# Edits to a minibinder against an Hsp90 ATPase activator homolog

The target is the Activator of Hsp90 ATPase homolog 1-like protein from Tropicimonas.

Target sequence: MPATLTIVRKSVVVPIAPDAAFALFTEGLQTWWPVETHSMSASEGKLPLALDMEPRLGGRIRETRHDGEPMEWATLTAWEPGRRLTLDWYVGRHPSQSTELDVRFEATPEGGTDVGLEHTGFERLGPAGEASAVNYDEGWDLVLGERFTRACAGR

Starting binder: MREKAWHLFMKLAIEHLGMFPNREFLQEPYRELFEELAEEYKKTGDEEKVRELFKKRSEEILR

Predicted starting complex, target first:
């Protein structure tokens, strides 16, 4: 079957304001990301020592693995505090072979935030791209739909 | 052995397939691939044989 350009698109509405949602998504990443199942350390049955995002254009998402070795997941390619970020996403791969995340934070009339996520560029992974997209489609339901949403609601 | 097989599958899937596998929602044919790896690991206890099986089967799947 031919490779299909696939866009993984998710959105959630959370009950905290855009600046707070953005800060939790970025500077609070370690507090909600499911590192016990979705990290390189987890592939060794371990927990990472840290997971963080440098809050700036060109900043990295970095896992400090259970053994102390740093591993980069992504690089920020746009940084608009409180409103939007984009990432080259390459966990487990060389940064030259990345997919793209675009995450937007828009105020709702009720004082919350509509958080929208688009994940694209899977065709760059060659034959594995379609399977990767299907996997991330399911993965973002857990990460964004369940874990991030729960963290926002727990305020 | 089954948990070790899952961790190895996860590592290989992340590194070679661009997948972050979710154990509850693993798509075919990758769910079957994991089961094959788990059985091989149970039979042999040999991580290198499991890695070889992953490489062979994933290449067949992607062909």
């Amino acid at each position: 079957m031919p490779a299909t350009l696939t866009i993984v698109r998710k959105s959630v509405v959370v009950p905290i304001a855009p600046d707070a949602a953005f800060a939790l998504f970025t500077e609070g990443l370690q507090t909600w990301w499911p590192v016990e199942t979705h990290s390189m350390s987890a592939s060794e049955g371990k927990l990472p020592l840290a997971l963080d995002m440098e809050p700036r254009l060109g900043g990295r998402i970095r896992e400090t693995r259970h053994d102390g070795e740093p591993m980069e997941w992504a690089t920020l390619t746009a940084w608009e505090p409180g409103r939007r970020l984009t990432l080259d996403w390459y966990v487990g791969r060389h940064p030259s072979q990345s997919t793209e995340l675009d995450v937007r934070f828009e105020a709702t009339p009720e004082g919350g935030t509509d958080v929208g996520l688009e994940h694209t560029g899977f065709e760059r992974l060659g034959p594995a791209g379609e399977a990767s997209a299907v996997n991330y489609d399911e993965g973002w339901d857990l990460v964004l739909g369940e874990r991030f949403t729960r963290a926002c609601a727990g305020r | 052995m089954r948990e070790k097989a899952w961790h190895l599958f996860m590592k290989l899937a992340i590194e070679h397939l661009g997948m972050f596998p979710n154990r509850e929602f693993l798509q075919e044919p990758y769910r079957e691939l994991f089961e094959e790896l788990a059985e091989e690991y149970k039979k042999t206890g040999d991580e290198e044989k499991v890695r070889e099986l992953f490489k062979k089967r994933s290449e067949e799947i992607l062909r």

All structures and binding outcomes here are computational predictions, not assay results.

## 1. Candidate Phe25Gly

With Phe25Gly in place, the binder is predicted to engage the target better than the starting design does. Binder loop residue Phe25 packs against target Glu138, whereas glycine makes no lasting contact.

Elsewhere, the backbone of binder Leu17 gains a hydrogen bond to target Arg93, and that of Gly18 switches from target Ser132 to Tyr136. Binder Met19 trades target Ala131 for Tyr136, and binder Leu62 leaves target Pro127. Glycine's flexibility may let the loop settle more favorably. The edit is carried forward.

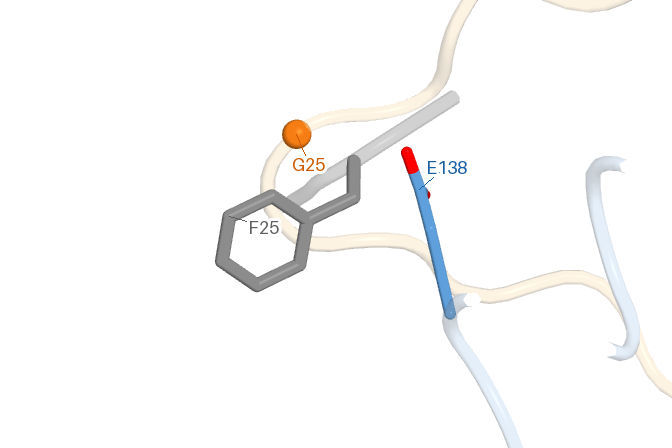
Phe25Gly beside target Glu138, with the old side chain gray, the new one orange and target residues blue. Dashes in these pictures mark polar contacts in a single prediction; the description keeps to bonds found in a majority of the models.

## 2. Candidate Met19Val

Predicted binding after Met19Val improves on the running best. In the binder loop, valine keeps methionine's packing against target Asn135 and Tyr136 and adds Ser132. A compact, branched side chain probably fits this helical surface with less loss of freedom than flexible methionine. The edit is retained alongside Phe25Gly.

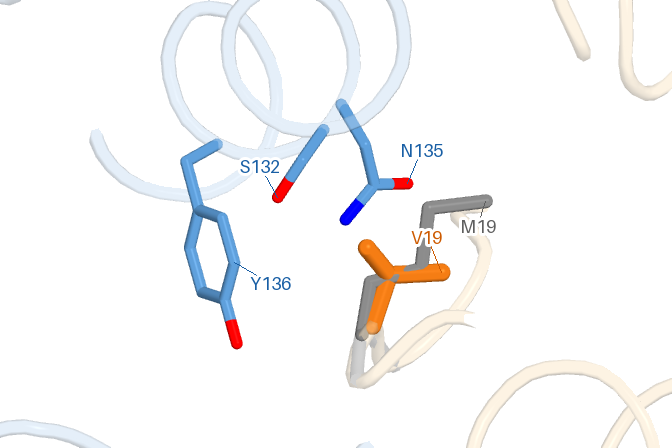
Met19Val with target Ser132, Asn135 and Tyr136.

## 3. Candidate Leu17Phe

Carrying Leu17Phe, the binder is expected to bind better than the running best. This position in its first helix keeps the backbone hydrogen bond to target Arg93, adds another to Ser132, and now packs on Ala128 and Ala131. The small alanines plausibly leave a nonpolar surface that a ring can cover.

Binder Asn22 gains a backbone hydrogen bond to target Asn135 but leaves Glu138. Binder Lys11 gains target Ser43, and binder Phe20 loses target Trp33. Leu17Phe joins the running best.

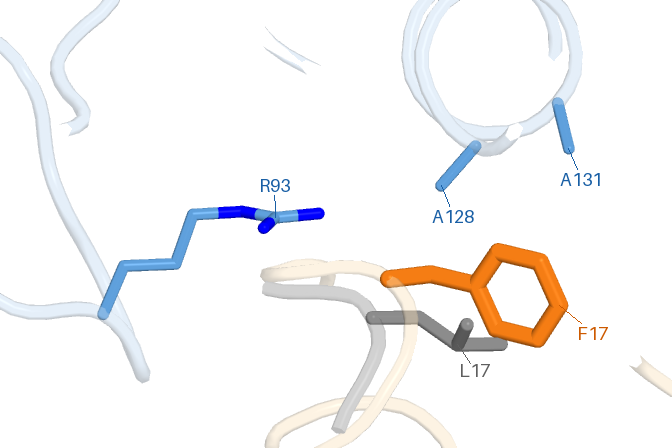
Leu17Phe with target Arg93, Ala128 and Ala131.

## 4. Candidate Tyr30Thr

Given Tyr30Thr, binding is expected to be greatly diminished. From the binder's second helix, tyrosine hydrogen-bonds to the backbone of target Ala131 and Ser132 and packs on Ala131 and Asn135. Threonine only grazes Asn135, and binder Phe20 and Asn22 also lose hydrogen bonds to that residue. Threonine's hydroxyl apparently lacks the reach that the ring provides. Tyr30 stays.

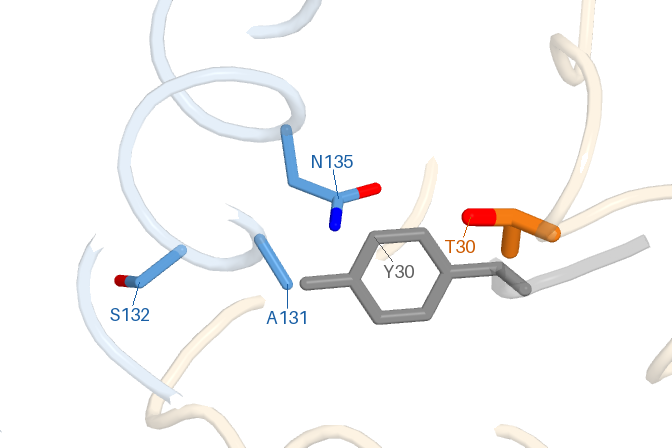
Tyr30Thr with target Ala131, Ser132 and Asn135.

## 5. Candidate Asn22Thr

The binder with Asn22Thr is predicted to bind far less avidly than the running best. Binder loop residue Asn22 hydrogen-bonds to target His38 and to both the side chain and backbone of Asn135. Threonine keeps only His38, and binder Phe20 loses its backbone bond to Asn135. The amide, with separate donor and acceptor groups, seems to sustain a network that one hydroxyl cannot. Asn22 is retained.

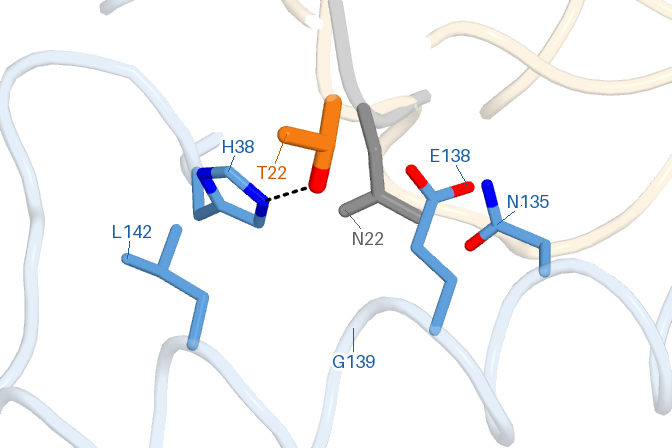
Asn22Thr with target His38, Asn135, Glu138, Gly139 and Leu142.

## 6. Candidate Leu62Asn

Leu62Asn makes for a much looser binder than the running best in the prediction. Both side chains pack from the binder's third helix onto target Pro127 and Ala128, but these nonpolar side chains offer an amide no compensation for shedding water, which may explain the decline. The backbone bond from binder Asn22 to target Asn135 also disappears. The edit is dropped.

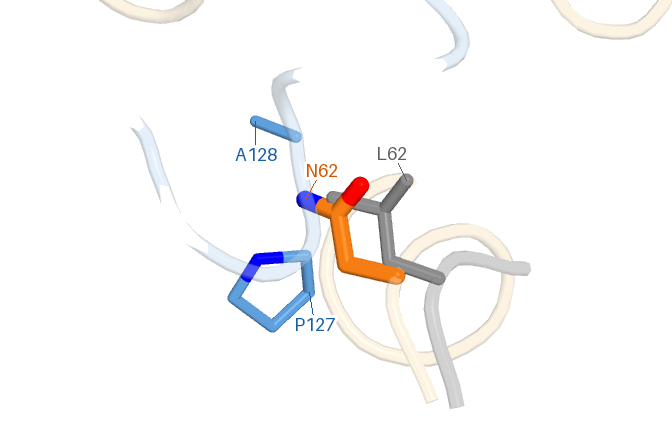
Leu62Asn with target Pro127 and Ala128.

## 7. Candidate Gly18Phe

With Gly18Phe in place, modelled engagement is far worse than for the running best. This binder loop position keeps its backbone hydrogen bond to target Tyr136, and the ring adds packing on Arg93 and Leu125. However, binder Asn22 loses its backbone bond to target Asn135. The loop may need the small size or backbone freedom of glycine, which is kept.

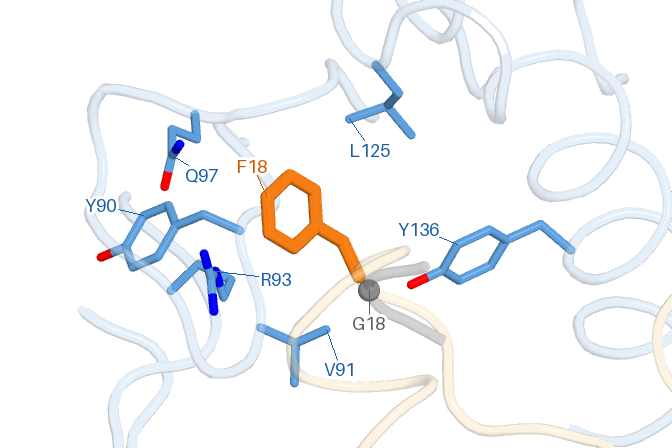
Gly18Phe with target Tyr90, Val91, Arg93, Gln97, Leu125 and Tyr136.

## 8. Candidate Gly18Val

Predicted binding after Gly18Val is sharply reduced. Glycine bonds through its backbone to target Tyr136, but the valine variant cannot be placed reliably on the target. Together with the phenylalanine result, this suggests that even a modest side chain crowds the site or strains the loop. Gly18 stays.

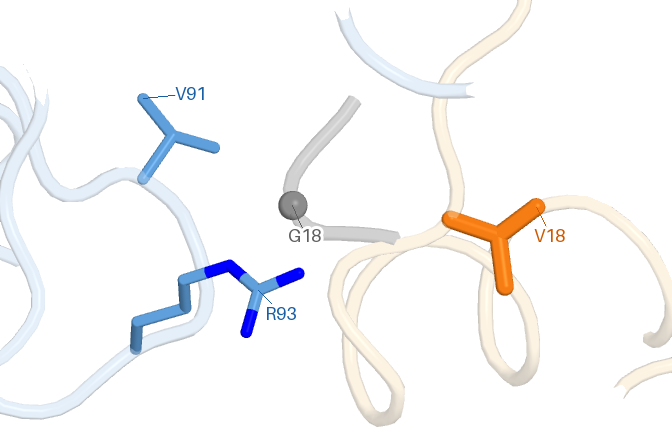
Gly18Val laid onto the earlier design's pose, with target Val91 and Arg93.

## 9. Candidate Phe20Gln

Carrying Phe20Gln, the binder is severely impaired in predicted binding. Binder loop residue Phe20 packs among target His38, Ser39, Met40, Trp73 and Val91, while its backbone hydrogen-bonds to Asn135. Glutamine yields no dependable model of the complex. A flexible, polar chain is presumably a poor substitute for a ring in this largely nonpolar pocket. The edit is discarded.

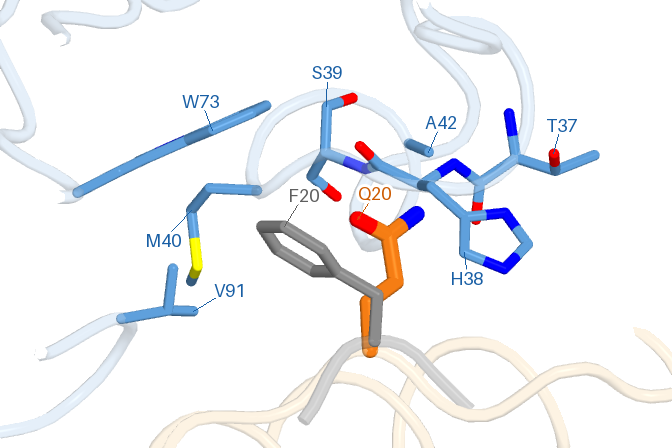
Phe20Gln laid onto the earlier design's pose, with target Thr37, His38, Ser39, Met40, Ala42, Trp73 and Val91.

## 10. Candidate Phe20Met

Given Phe20Met, much weaker binding is expected than for the running best. Methionine is hydrophobic, yet the binder's placement becomes uncertain, so its contacts cannot be compared. Nonpolar character alone appears insufficient in the pocket lined by target His38 and Trp73. Phe20 is kept.

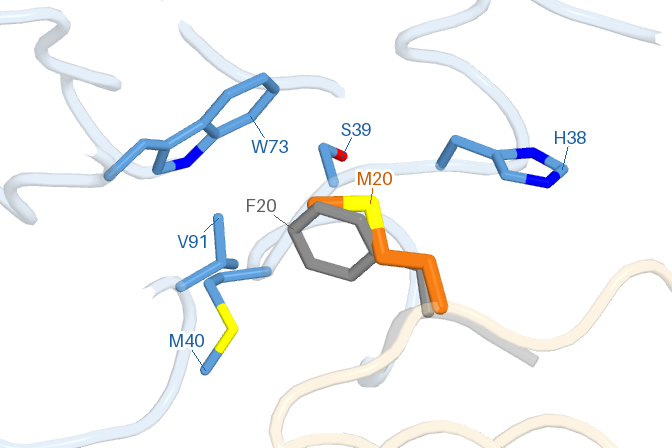
Phe20Met with target His38, Ser39, Met40, Trp73 and Val91.

## 11. Candidate Glu28Val

The binder with Glu28Val is predicted to bind much less avidly than the running best. Binder loop residue Glu28 only brushes target Val134, and valine has no persistent contact. Binder Gln27 loses Val134, while binder Phe20 gains target Trp33. These small shifts do not explain so large a drop, although valine might distort the approach to the second helix. Glu28 remains.

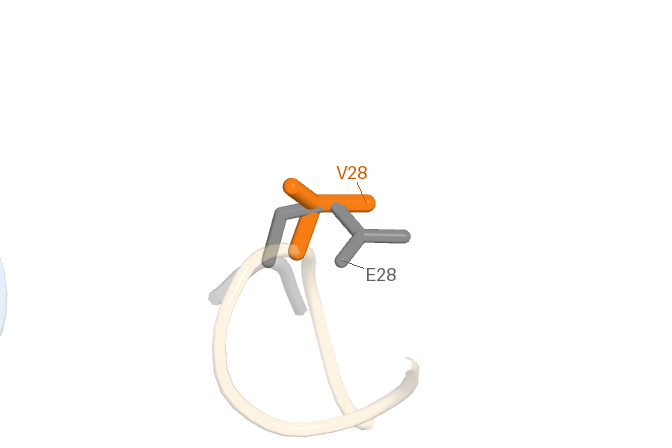
Glu28Val, with no target residue near enough to be drawn.

## 12. Candidate Leu62Phe

Leu62Phe is predicted to make the binder neither appreciably tighter nor looser than the running best. The ring keeps target Pro127 and Ala128 and adds Ala131, which binder Phe17 gives up, so the packing may simply change hands. Binder Gln27 gains a hydrogen bond to target Glu138, while binder Lys11 packs less. Given the asparagine result, position 62 seems to need hydrophobicity more than a particular shape. Leucine stays.

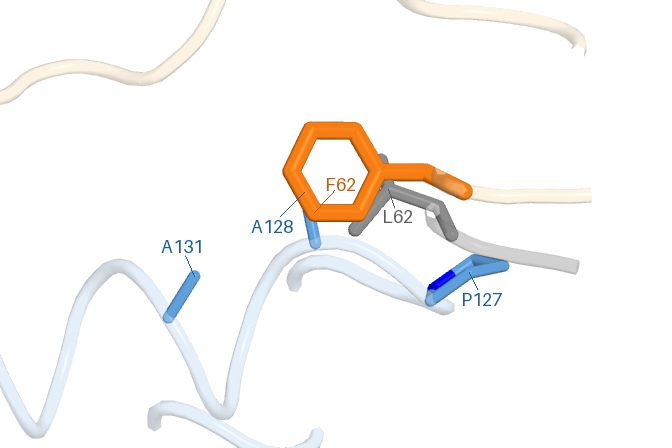
Leu62Phe with target Pro127, Ala128 and Ala131.

## 13. Candidate Ile14Trp

With Ile14Trp in place, the target is predicted to be engaged far less well than by the running best. Isoleucine, in the binder's first helix, rests against target Met40. Tryptophan gives no trustworthy bound arrangement, perhaps because the indole is too large for the space between the proteins. Ile14 is retained.

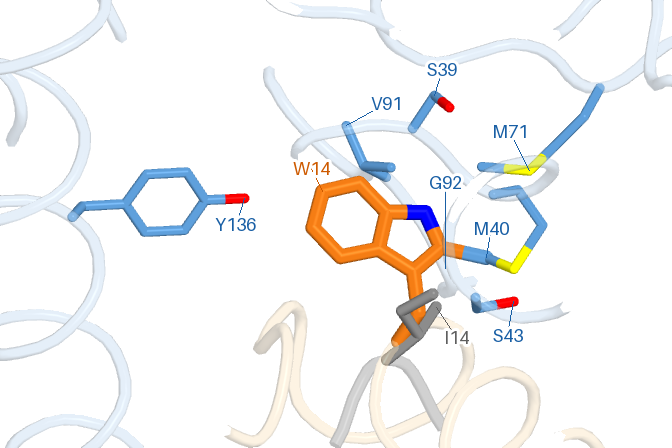
Ile14Trp with target Ser39, Met40, Ser43, Met71, Val91, Gly92 and Tyr136.

## 14. Candidate Lys11Arg

Predicted binding after Lys11Arg is essentially unchanged. From the binder's first helix, both residues pack on target Ser43 and Glu44 and form a salt bridge with Glu44. Arginine adds packing on Met40 and a hydrogen bond to the Ser43 backbone, without evident benefit. The shared positive charge may be what matters. The running best keeps lysine.

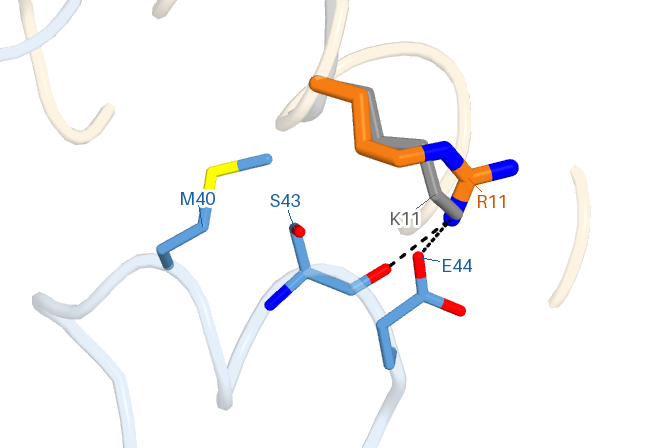
Lys11Arg with target Met40, Ser43 and Glu44.

## 15. Candidate Phe20Leu

Carrying Phe20Leu, the binder is expected to be far weaker than the running best. No reliable complex emerges to show leucine in the pocket that phenylalanine fills. As with methionine, a sizeable hydrophobic side chain seems unable to replace the flat ring beside target His38 and Trp73. The edit is set aside.

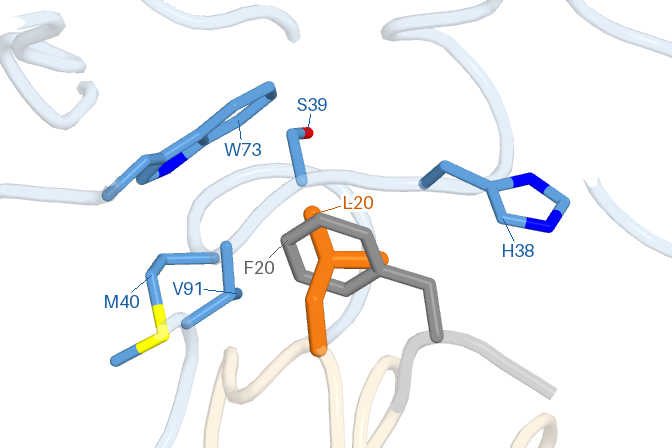
Phe20Leu with target His38, Ser39, Met40, Trp73 and Val91.

## 16. Candidate His7Glu

Given His7Glu, computed binding is greatly diminished. Histidine, in the binder's first helix, packs on target Ser43, Glu44 and Gly45. Glutamate loses Gly45 and puts a negative charge beside Glu44, where repulsion is plausible. Binder Lys11 also loses packing there, and binder Asn22 loses its backbone bond to target Asn135. His7 stays.

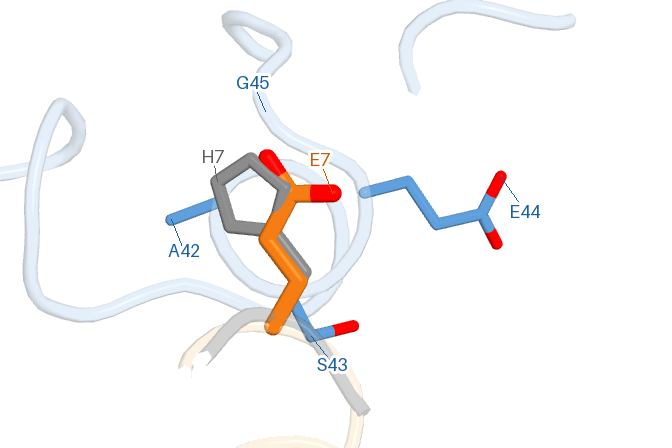
His7Glu with target Ala42, Ser43, Glu44 and Gly45.

## 17. Candidate Phe20Val

The binder with Phe20Val is predicted to bind far less avidly than the running best, and its position on the target is unresolved. Valine is probably too short to span the pocket from target His38 to Val91. Like glutamine, methionine and leucine, it lacks the aromatic ring that this site appears to favor. Phe20 is retained.

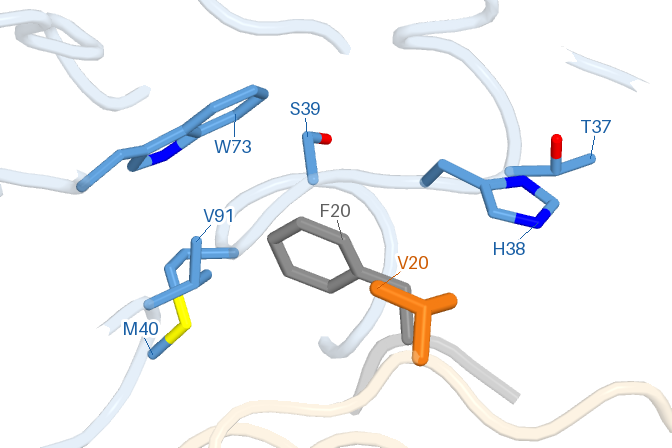
Phe20Val with target Thr37, His38, Ser39, Met40, Trp73 and Val91.

## Final design and target preferences

The best design overall carries Leu17Phe/Met19Val/Phe25Gly. It has a confidently modelled interface and is predicted to bind far better than the starting design.

Final binder: MREKAWHLFMKLAIEHFGVFPNREGLQEPYRELFEELAEEYKKTGDEEKVRELFKKRSEEILR

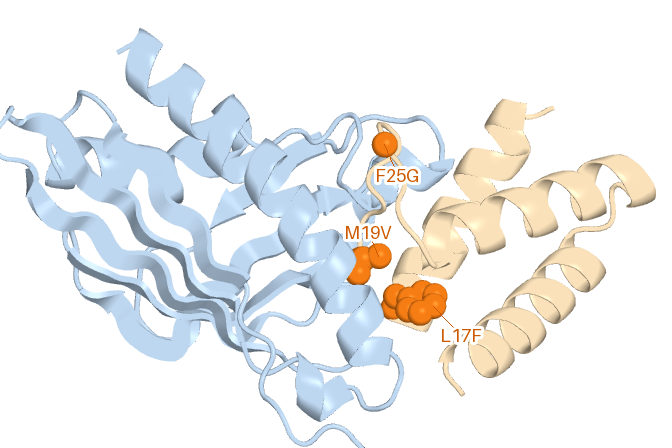
The final complex, with the target pale blue, the binder pale orange and side chains that differ from the start as orange spheres.

The predictions favor an interface centered on the binder's loop. They prefer phenylalanine at position 20, in the pocket around target Trp73, with glycine at 18, compact valine at 19 and glycine at 25. Binder Phe17 and Tyr30 supply rings against the target helix around Ala131, while Asn22 links target His38 and Asn135 through hydrogen bonds.

On the flanks, the predictions favor isoleucine at binder position 14 against target Met40, accept lysine or arginine at 11 opposite Glu44, and accept leucine or phenylalanine at 62 over Pro127 and Ala128. They disfavor a side chain at 18, a non-aromatic residue at 20, threonine at 22 or 30, tryptophan at 14, glutamate in place of His7, and polar asparagine at 62. They also prefer glutamate to valine at 28, although it scarcely meets the target.